Design review of a minibinder against an archaeal NADH:ubiquinone oxidoreductase-like protein

The target was an archaeal NADH:ubiquinone oxidoreductase-like 20kDa subunit domain-containing protein: MSSSSEKKKPRVAIHSITGCAGCQLVIYFIRDKLLELLGEIDLVAAPMIKGKNEEGPYDICFVEGLVASQRDLENLKKWREQSKFLVAWGTCATHGNVPGIKIFMDEKQVEEAVYKDKSNLTGENTPLKPTPLEAHVRIDYRISGCPPEEIEFLRMMQHFLMDMKPVVYNEPVCVECTQREIKCLLEDGKECLGPMIRGGCDALCPVVNHGCTGCHGPLEDANIPQMLKLLKANGIPKELVKQRLQKYAGAKFEELGADIR

The starting design was an 85-residue minibinder: GDEGMTVEEVTAEALRAEDAGEMGMYAQLYAFRIFYEVYDDPKSKKKRAAMRKLRAALIKNRGKIANPEVVEYFVELYKLVLARN

Structure prediction before any mutation:
């Protein structure tokens, strides 16, 4: 009698549904720490880079992408059942991203533009409105970004490996901007969404004199009315502001009360 | 669903992408696939040879590949994997 489990590395899976795979590359490019991490976890499924992949149970499952087909939905439900912790990885998974703009478009108009011949859209390929993972299943943790930053993945994994409850960065981009002593773009009369957008990116866009475009999505306590006042004061047209708020996390902004239809 | 590509198929696709001067996302996924084939089966002479071949091709074509930091990452990663086993 033998046991294959004398050391219990966490069983980790990295799965994807509809998406670009860019968020997964962030995980694989954890720089000089890749080999250290692989010594501490058992990466049992990562179909984009592994030829042999195990089914659950998983201790931690990261899912990149959004639900846009019946196959996506069925896979997501399966992984939810197979996983102790399910992590939405990337803005497609957390907020819907650019494909989620579809909720602001006429469904008939979109179908006519994209799917002129529907005879091939049946079964597993049946299209669904693009939605984030939490529209369908309970999500334990969410790390937004397009793509997310590797440090947020590493911090989460360190918490798991130490049996600590993960803490996901939840401060505005402005906190990081201030720590880096960057001149405020809003005070320069420019567009920036930083005051209401979840940081964790170390203010990378303001560092290069480019306003935050909102790829991490809004904070739960975002002061949207104040942000709109600031943008108006800087001469940013209302329709452009609507487009900005629709781009990455439109459904979430609408849930938070933004008038962006 | 399915099985991924064989080591030979992945190597051929990685070499095709490298020969075309590409190191886009698709080629990077193939390069990680070769890493995992050796990492998960470290004594395979065939898989180690594939990794050495791809590493040599990356080195040969450094000047043609648009993202040199990615190339250097894989050149060093493969070196470490080959040395550890």
């Amino acid at each position: 009698m033998s046991s294959s489990s004398e050391k219990k590395k966490p069983r980790v899976a990295i799965h994807s549904i509809t998406g670009c795979a860019g968020c997964q590359l962030v995980i694989y490019f954890i720089r000089d720490k890749l080999l250290e991490l692989l010594g501490e976890i058992d990466l049992v499924a990562a179909p984009m880079i592994k030829g042999k992949n195990e089914e659950g149970p998983y201790d931690i499952c990261f899912v990149e992408g959004l639900v846009a087909s019946q196959r996506d939905l069925e896979n997501l439900k399966k992984w939810r059942e197979q996983s102790k912790f399910l992590v939405a990885w990337g803005t497609c998974a957390t907020h819907g991203n650019v494909p989620g703009i579809k909720i602001f478009m006429d469904e008939k108009q979109v179908e006519e533009a994209v799917y002129k011949d529907k005879s091939n859209l049946t079964g597993e390929n049946t299209p669904l409105k693009p939605t984030p993972l939490e529209a369908h299943v309970r999500i334990d943790y969410r790390i937004s970004g397009c793509p997310p930053e590797e440090i947020e993945f590493l911090r989460m994994m360190q918490h798991f490996l130490m049996d600590m409850k993960p803490v996901v960065y939840n401060e505005p981009v402005c906190v990081e901007c201030t720590q880096r002593e960057i001149k405020c773009l809003l005070e320069d009369g420019k567009e920036c969404l930083g005051p209401m957008i979840r940081g964790g990116c170390d203010a990378l866009c303001p560092v290069v004199n480019h306003g935050c475009t909102g790829c991490h999505g809004p904070l739960e306590d975002a002061n949207i009315p104040q942000m709109l006042k600031l943008l108006k004061a800087n001469g940013i047209p209302k329709e452009l502001v609507k487009q900005r708020l629709q781009k990455y996390a439109g459904a979430k902004f609408e849930e938070l009360g933004a008038d962006i239809r | 669903g399915d099985e991924g590509m064989t080591v030979e198929e992945v190597t051929a696709e990685a070499l095709r992408a490298e020969d075309a001067g590409e190191m886009g996302m698709y080629a990077q996924l193939y390069a990680f696939r070769i890493f995992y084939e050796v990492y998960d089966d470290p004594k395979s002479k065939k898989k180690r040879a594939a990794m050495r071949k791809l590493r040599a091709a990356l080195i040969k074509n450094r000047g043609k590949i648009a993202n040199p930091e990615v190339v250097e990452y894989f050149v060093e990663l493969y070196k470490l994997v080959l040395a550890r086993n």

The site was a largely hydrophobic surface formed by the target's helical residues Leu25, Tyr28, Phe29, Leu34, Leu35 and Leu38. Neighbouring loops added Cys20, Ala21, Leu43, Met48 and Ile49, along with the positively charged Arg31 and Lys50. The binder covered this surface with its second and fourth helices. All structures and binding effects described here were predicted by computation, and none was measured.

The first variant changed binder phenylalanine 32 to valine and scored far below the starting design. In helix 2, Phe32 had rested against target Leu25, Tyr28, Phe29 and Ile49. With valine, the complex could not be modelled reliably. A short, branched side chain probably could not fill the space of the ring, and valine is also less suited to a helix.

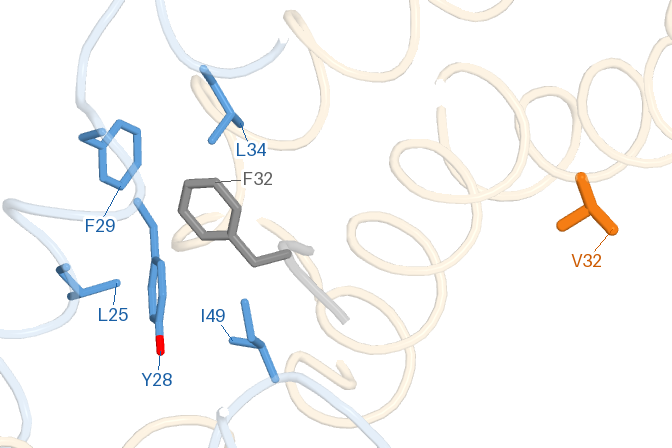
Phenylalanine 32 to valine, overlaid on the earlier pose, with the old side chain gray, the new one orange, and target Leu25, Tyr28, Phe29, Leu34 and Ile49 blue. Here and below, any dashes link polar atoms that lie close in one sampled model; the text goes by what most predictions agree on, which may be fewer bonds.

Mutating arginine 33 to tyrosine together with tyrosine 36 to phenylalanine gave far lower predicted affinity than the start. Both helix 2 residues had touched target Ile49 and Lys50, and Tyr36 also reached Leu38 and Leu43. No dependable binding arrangement emerged, and this variant alone could not separate the two mutations.

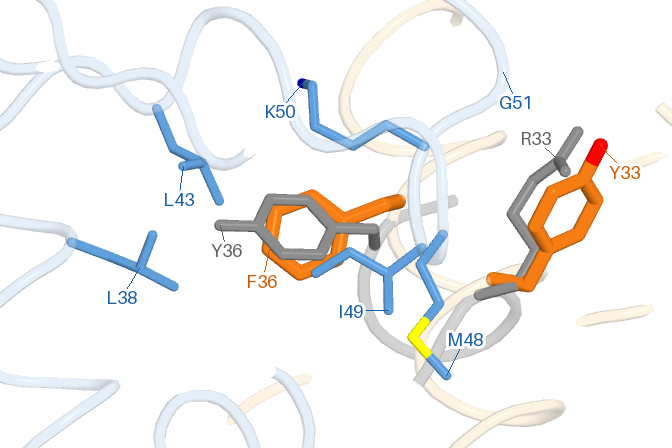
Arginine 33 to tyrosine and tyrosine 36 to phenylalanine, with target Leu38, Leu43, Ile49 and Lys50.

Tyrosine 36 to phenylalanine on its own scored far above the start and became the current lead. The ring kept its contacts with target Leu38, Leu43, Ile49 and Lys50 and added Tyr28, while binder Leu77 lost touch with target Leu35. Removing the hydroxyl probably spared the cost of burying a polar group among hydrophobic side chains. The result also pointed to Tyr33 as the damaging mutation in the preceding pair.

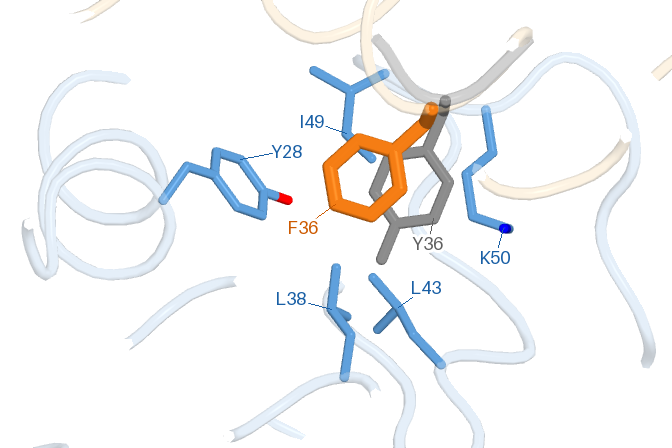
Tyrosine 36 to phenylalanine, with target Tyr28, Leu38, Leu43, Ile49 and Lys50.

Changing valine 70 to aspartate, in helix 4, left predicted affinity about the same, and the lead was retained. Asp70 stayed against target Phe29 and formed a salt bridge with Arg31. Binder Glu69 gained a backbone hydrogen bond to that arginine, and Leu77 returned to target Leu35. The cost of stripping water from the charged groups may have offset these gains.

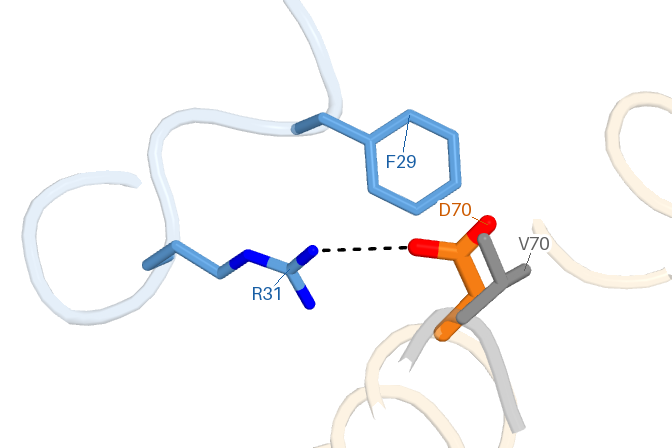
Valine 70 to aspartate, with target Phe29 and Arg31.

A variant combining glutamine 28 to tyrosine with leucine 80 to tryptophan scored below the current lead. Each larger residue kept its predecessor's target partners, Leu25 and Phe29 for position 28 and Leu35 for position 80. However, binder Phe35 lost target Leu34 and Leu35, and binder Tyr39 also lost Leu35. The added bulk may have disturbed neighbouring packing, outweighing gains that included a salt bridge from binder Glu69 to target Arg31.

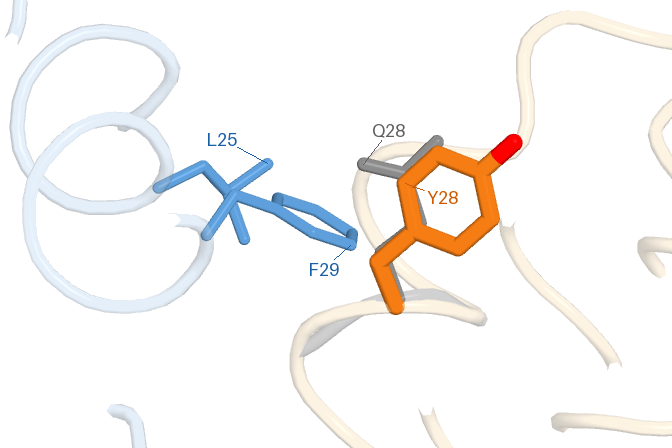
Glutamine 28 to tyrosine, with target Leu25 and Phe29.

With phenylalanine 32 to leucine and tyrosine 39 to leucine, predicted affinity was far lower than the lead's. Leu32 reached target Tyr28 and Ile49 but no longer Leu25 or Phe29. Leu39 kept target Leu35 but gave up the tyrosine's packing against Leu38 and its hydrogen bond to that residue's backbone. Binder Met25 and Leu29 also lost target Cys20 and Met48, respectively. Hydrophobicity without the reach of the rings appeared insufficient, though each mutation's share was unknown.

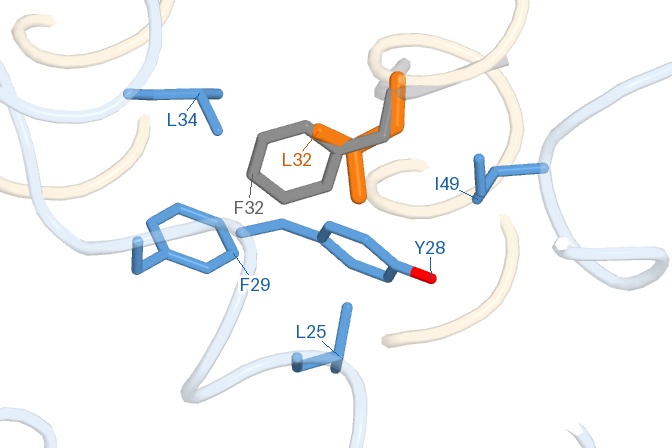
Phenylalanine 32 to leucine, with target Leu25, Tyr28, Phe29, Leu34 and Ile49.

Phenylalanine 32 to tyrosine, paired with phenylalanine 74 to tyrosine, scored far below the current lead. The binder shifted on the target. Tyr32 hydrogen bonded to the backbone of target Tyr28 and traded Leu25 for Leu34, while Tyr74, in helix 4, only grazed target Phe29. Binder Met25 came away from target Cys20 and Ala21. Accommodating new hydroxyls in a nonpolar region may have forced the shift.

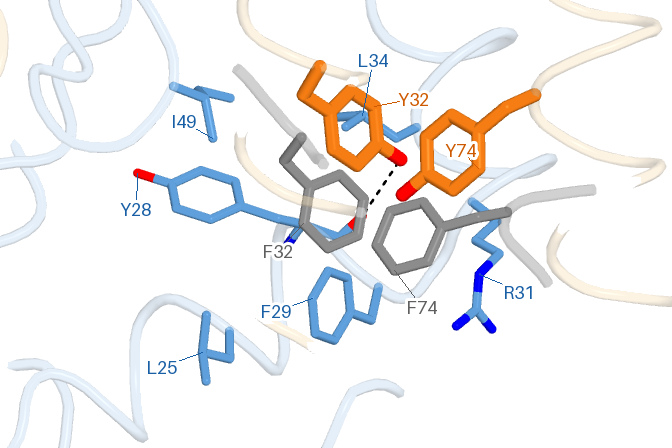
Phenylalanines 32 and 74 to tyrosine, with target Leu25, Tyr28, Phe29, Arg31, Leu34 and Ile49.

Aspartate 19 to glutamate with phenylalanine 32 to tyrosine lowered predicted affinity. Position 19, in helix 1, made no lasting target contact in either form. Tyr32 hydrogen bonded to the backbones of target Tyr28 and Phe29 but stopped packing against Phe29, and binder Tyr73 lost a hydrogen bond to the backbone of target Arg31. Tyr32 was the likelier cause, since every variant replacing Phe32 had fallen below the lead, but it was not tested alone.

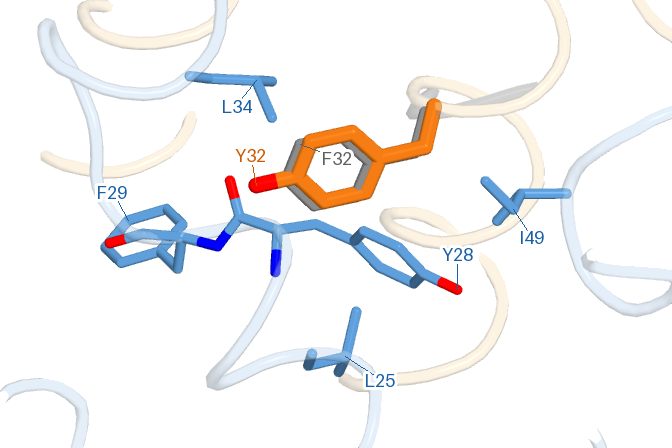
Phenylalanine 32 to tyrosine, with target Leu25, Tyr28, Phe29, Leu34 and Ile49.

The mutation of leucine 80 to lysine scored about level with the lead and was not carried forward. This helix 4 lysine still lay against target Leu35 and added a salt bridge to target Asp32, while binder Met25 lost target Ala21. Lysine's long carbon chain could plausibly stand in for leucine, and salt bridges near solvent often contribute little.

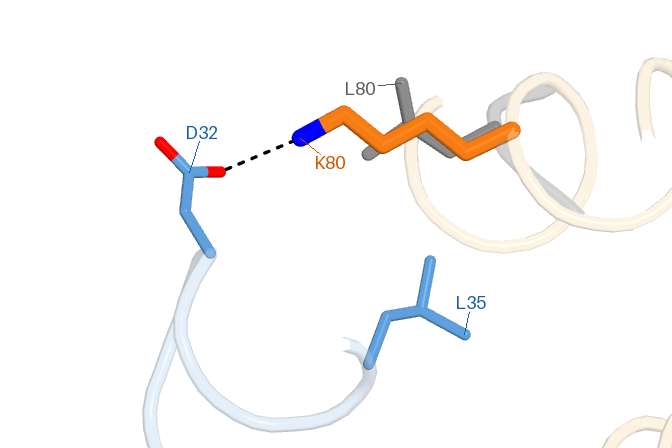
Leucine 80 to lysine, with target Asp32 and Leu35.

Changing glutamine 28 to leucine put the variant below the current lead. Both side chains sat against target Leu25 and Phe29, so the contacts did not explain the drop. Hydrophobic neighbours were no guarantee that a more hydrophobic residue would help.

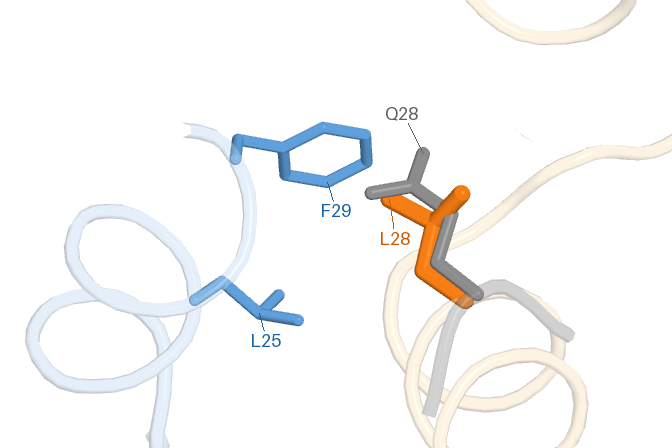
Glutamine 28 to leucine, with the old binder overlaid on the new pose beside target Leu25 and Phe29.

Tyrosine 73 to glutamate, in helix 4, left predicted affinity essentially unchanged and was not kept. The tyrosine's hydrogen bonds to the backbones of target Tyr28 and Arg31 gave way to a salt bridge with Arg31, while packing against Phe29 and Arg31 persisted. One kind of polar interaction seemed to compensate for the other.

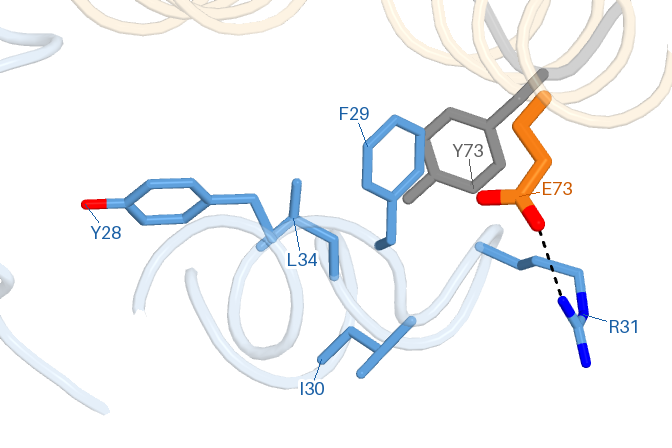
Tyrosine 73 to glutamate, with target Tyr28, Phe29, Ile30, Arg31 and Leu34.

A variant carrying glutamate 18 to leucine scored above the current lead and replaced it. Neither residue at this helix 1 position made sustained contact with the target, so the interface offered no explanation. Leucine may have stabilized the binder's own fold.

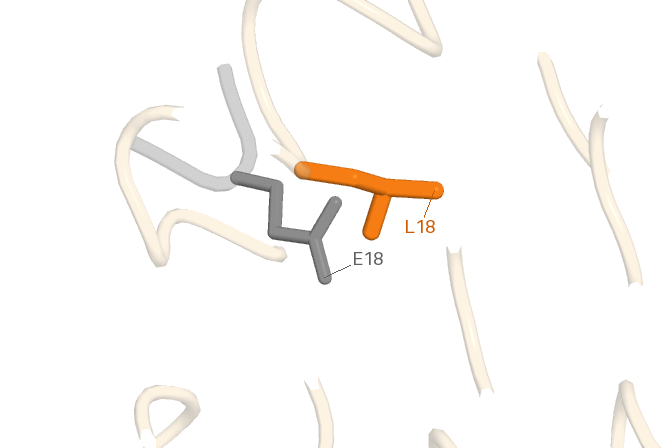
Glutamate 18 to leucine, with no target residue near enough to be drawn.

Leucine 77 to histidine scored about the same as this new lead, and leucine stayed. Leu77, in helix 4, had touched target Leu34 and Leu35, whereas histidine merely brushed Arg31. Losing that packing at no evident cost suggested that the position contributed little.

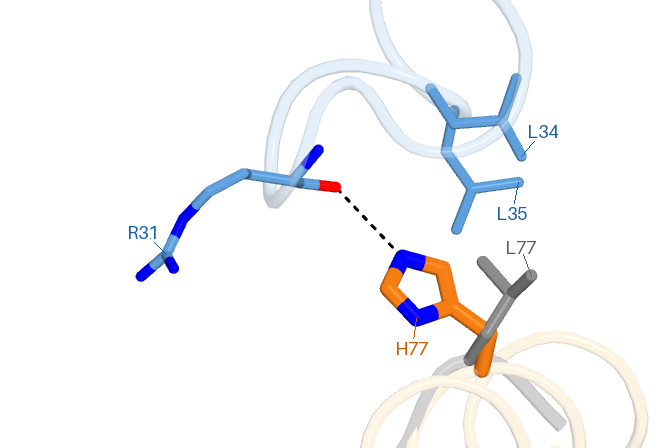
Leucine 77 to histidine, with target Arg31, Leu34 and Leu35.

Together, aspartate 2 to proline and valine 70 to aspartate gave higher predicted affinity, and both were carried forward. In the binder's N-terminal loop, Pro2 settled against target Met48, where aspartate had found no stable partner. Asp70 again paired with target Arg31, accompanied by the backbone hydrogen bond from binder Glu69, while binder Leu29 lost a contact with target Ile49. Asp70 had been neutral in an earlier lead, so the gain may have come from proline's nonpolar contact or from the combination, but Pro2 was never tested alone.

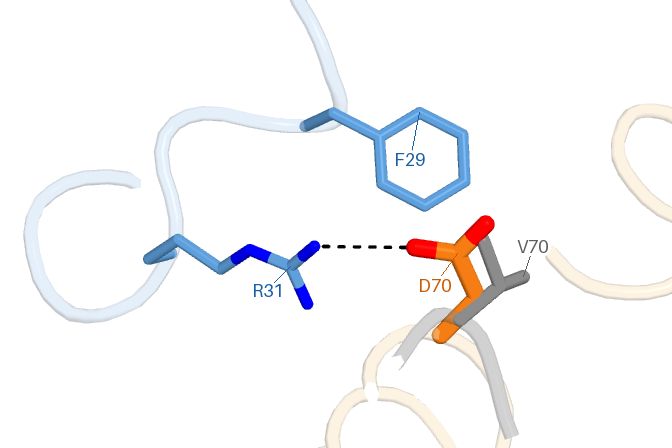
Valine 70 to aspartate, with target Phe29 and Arg31.

Glutamate 3 to aspartate combined with leucine 29 to tyrosine scored far below the current lead. The shorter Asp3 lost the loop's contact with target Pro47. In helix 2, Tyr29 gave up leucine's packing against target Leu25 and Met48, instead touching Ile49 and hydrogen bonding to the Met48 backbone. Binder Gln28 also lost target Leu25, and Glu69 lost its hydrogen bond to target Arg31. The larger ring may have fitted poorly, though either mutation could have contributed.

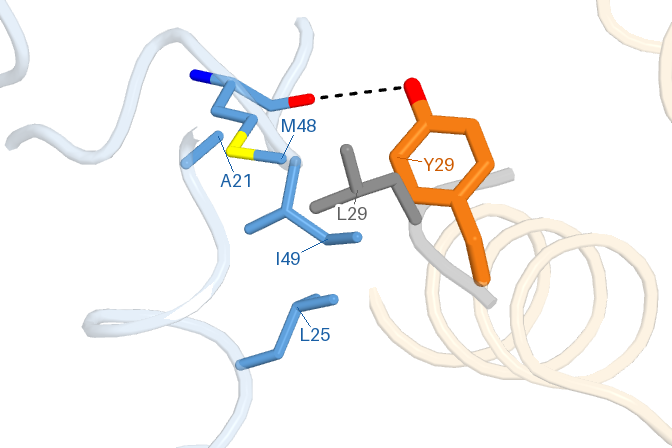
Leucine 29 to tyrosine, with target Ala21, Leu25, Met48 and Ile49.

The best design carried Pro2, Leu18, Phe36 and Asp70, with a confidently modelled interface and far higher predicted affinity than the start: GPEGMTVEEVTAEALRALDAGEMGMYAQLYAFRIFFEVYDDPKSKKKRAAMRKLRAALIKNRGKIANPEDVEYFVELYKLVLARN

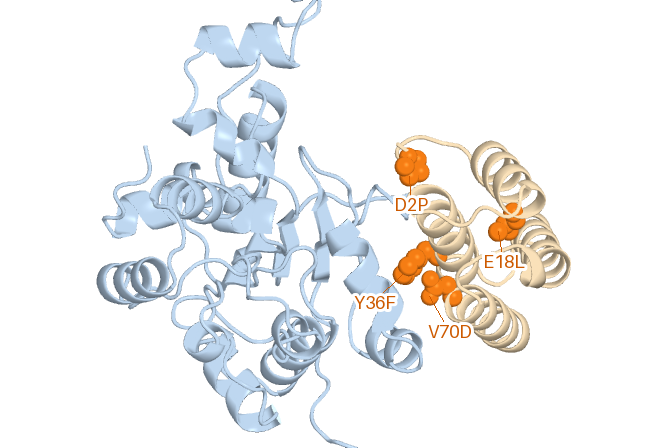
The whole final complex, with the target pale blue, the binder pale orange and side chains that differ from the start as orange spheres.

Overall, the predictions favored a hydrophobic face on binder helix 2, centred on phenylalanines at positions 32 and 36. Phe32 spanned target Leu25, Tyr28, Phe29 and Ile49, while Phe36 met Tyr28, Leu38, Leu43 and Ile49 and gave the largest gain. Binder Met25, Leu29, Phe35 and Tyr39 extended that face, Phe74 added packing against target Phe29, and Asp40 paired with target Lys50. The predictions also favored keeping binder Gln28 and Arg33, placing leucine at 18, and combining Pro2 with Asp70.

Binder positions 70, 73, 77 and 80 each tolerated a polar or charged replacement, but new salt bridges there did not by themselves raise predicted affinity. The changes to avoid, by these predictions, were valine at 32, tyrosine at 33 or 36, and leucine at 28. Leucine or tyrosine at 32 and tyrosine at 29 were also suspect, although they were seen only alongside other mutations. At the centre of this site, the models favored well-fitted nonpolar rings over added hydroxyl groups.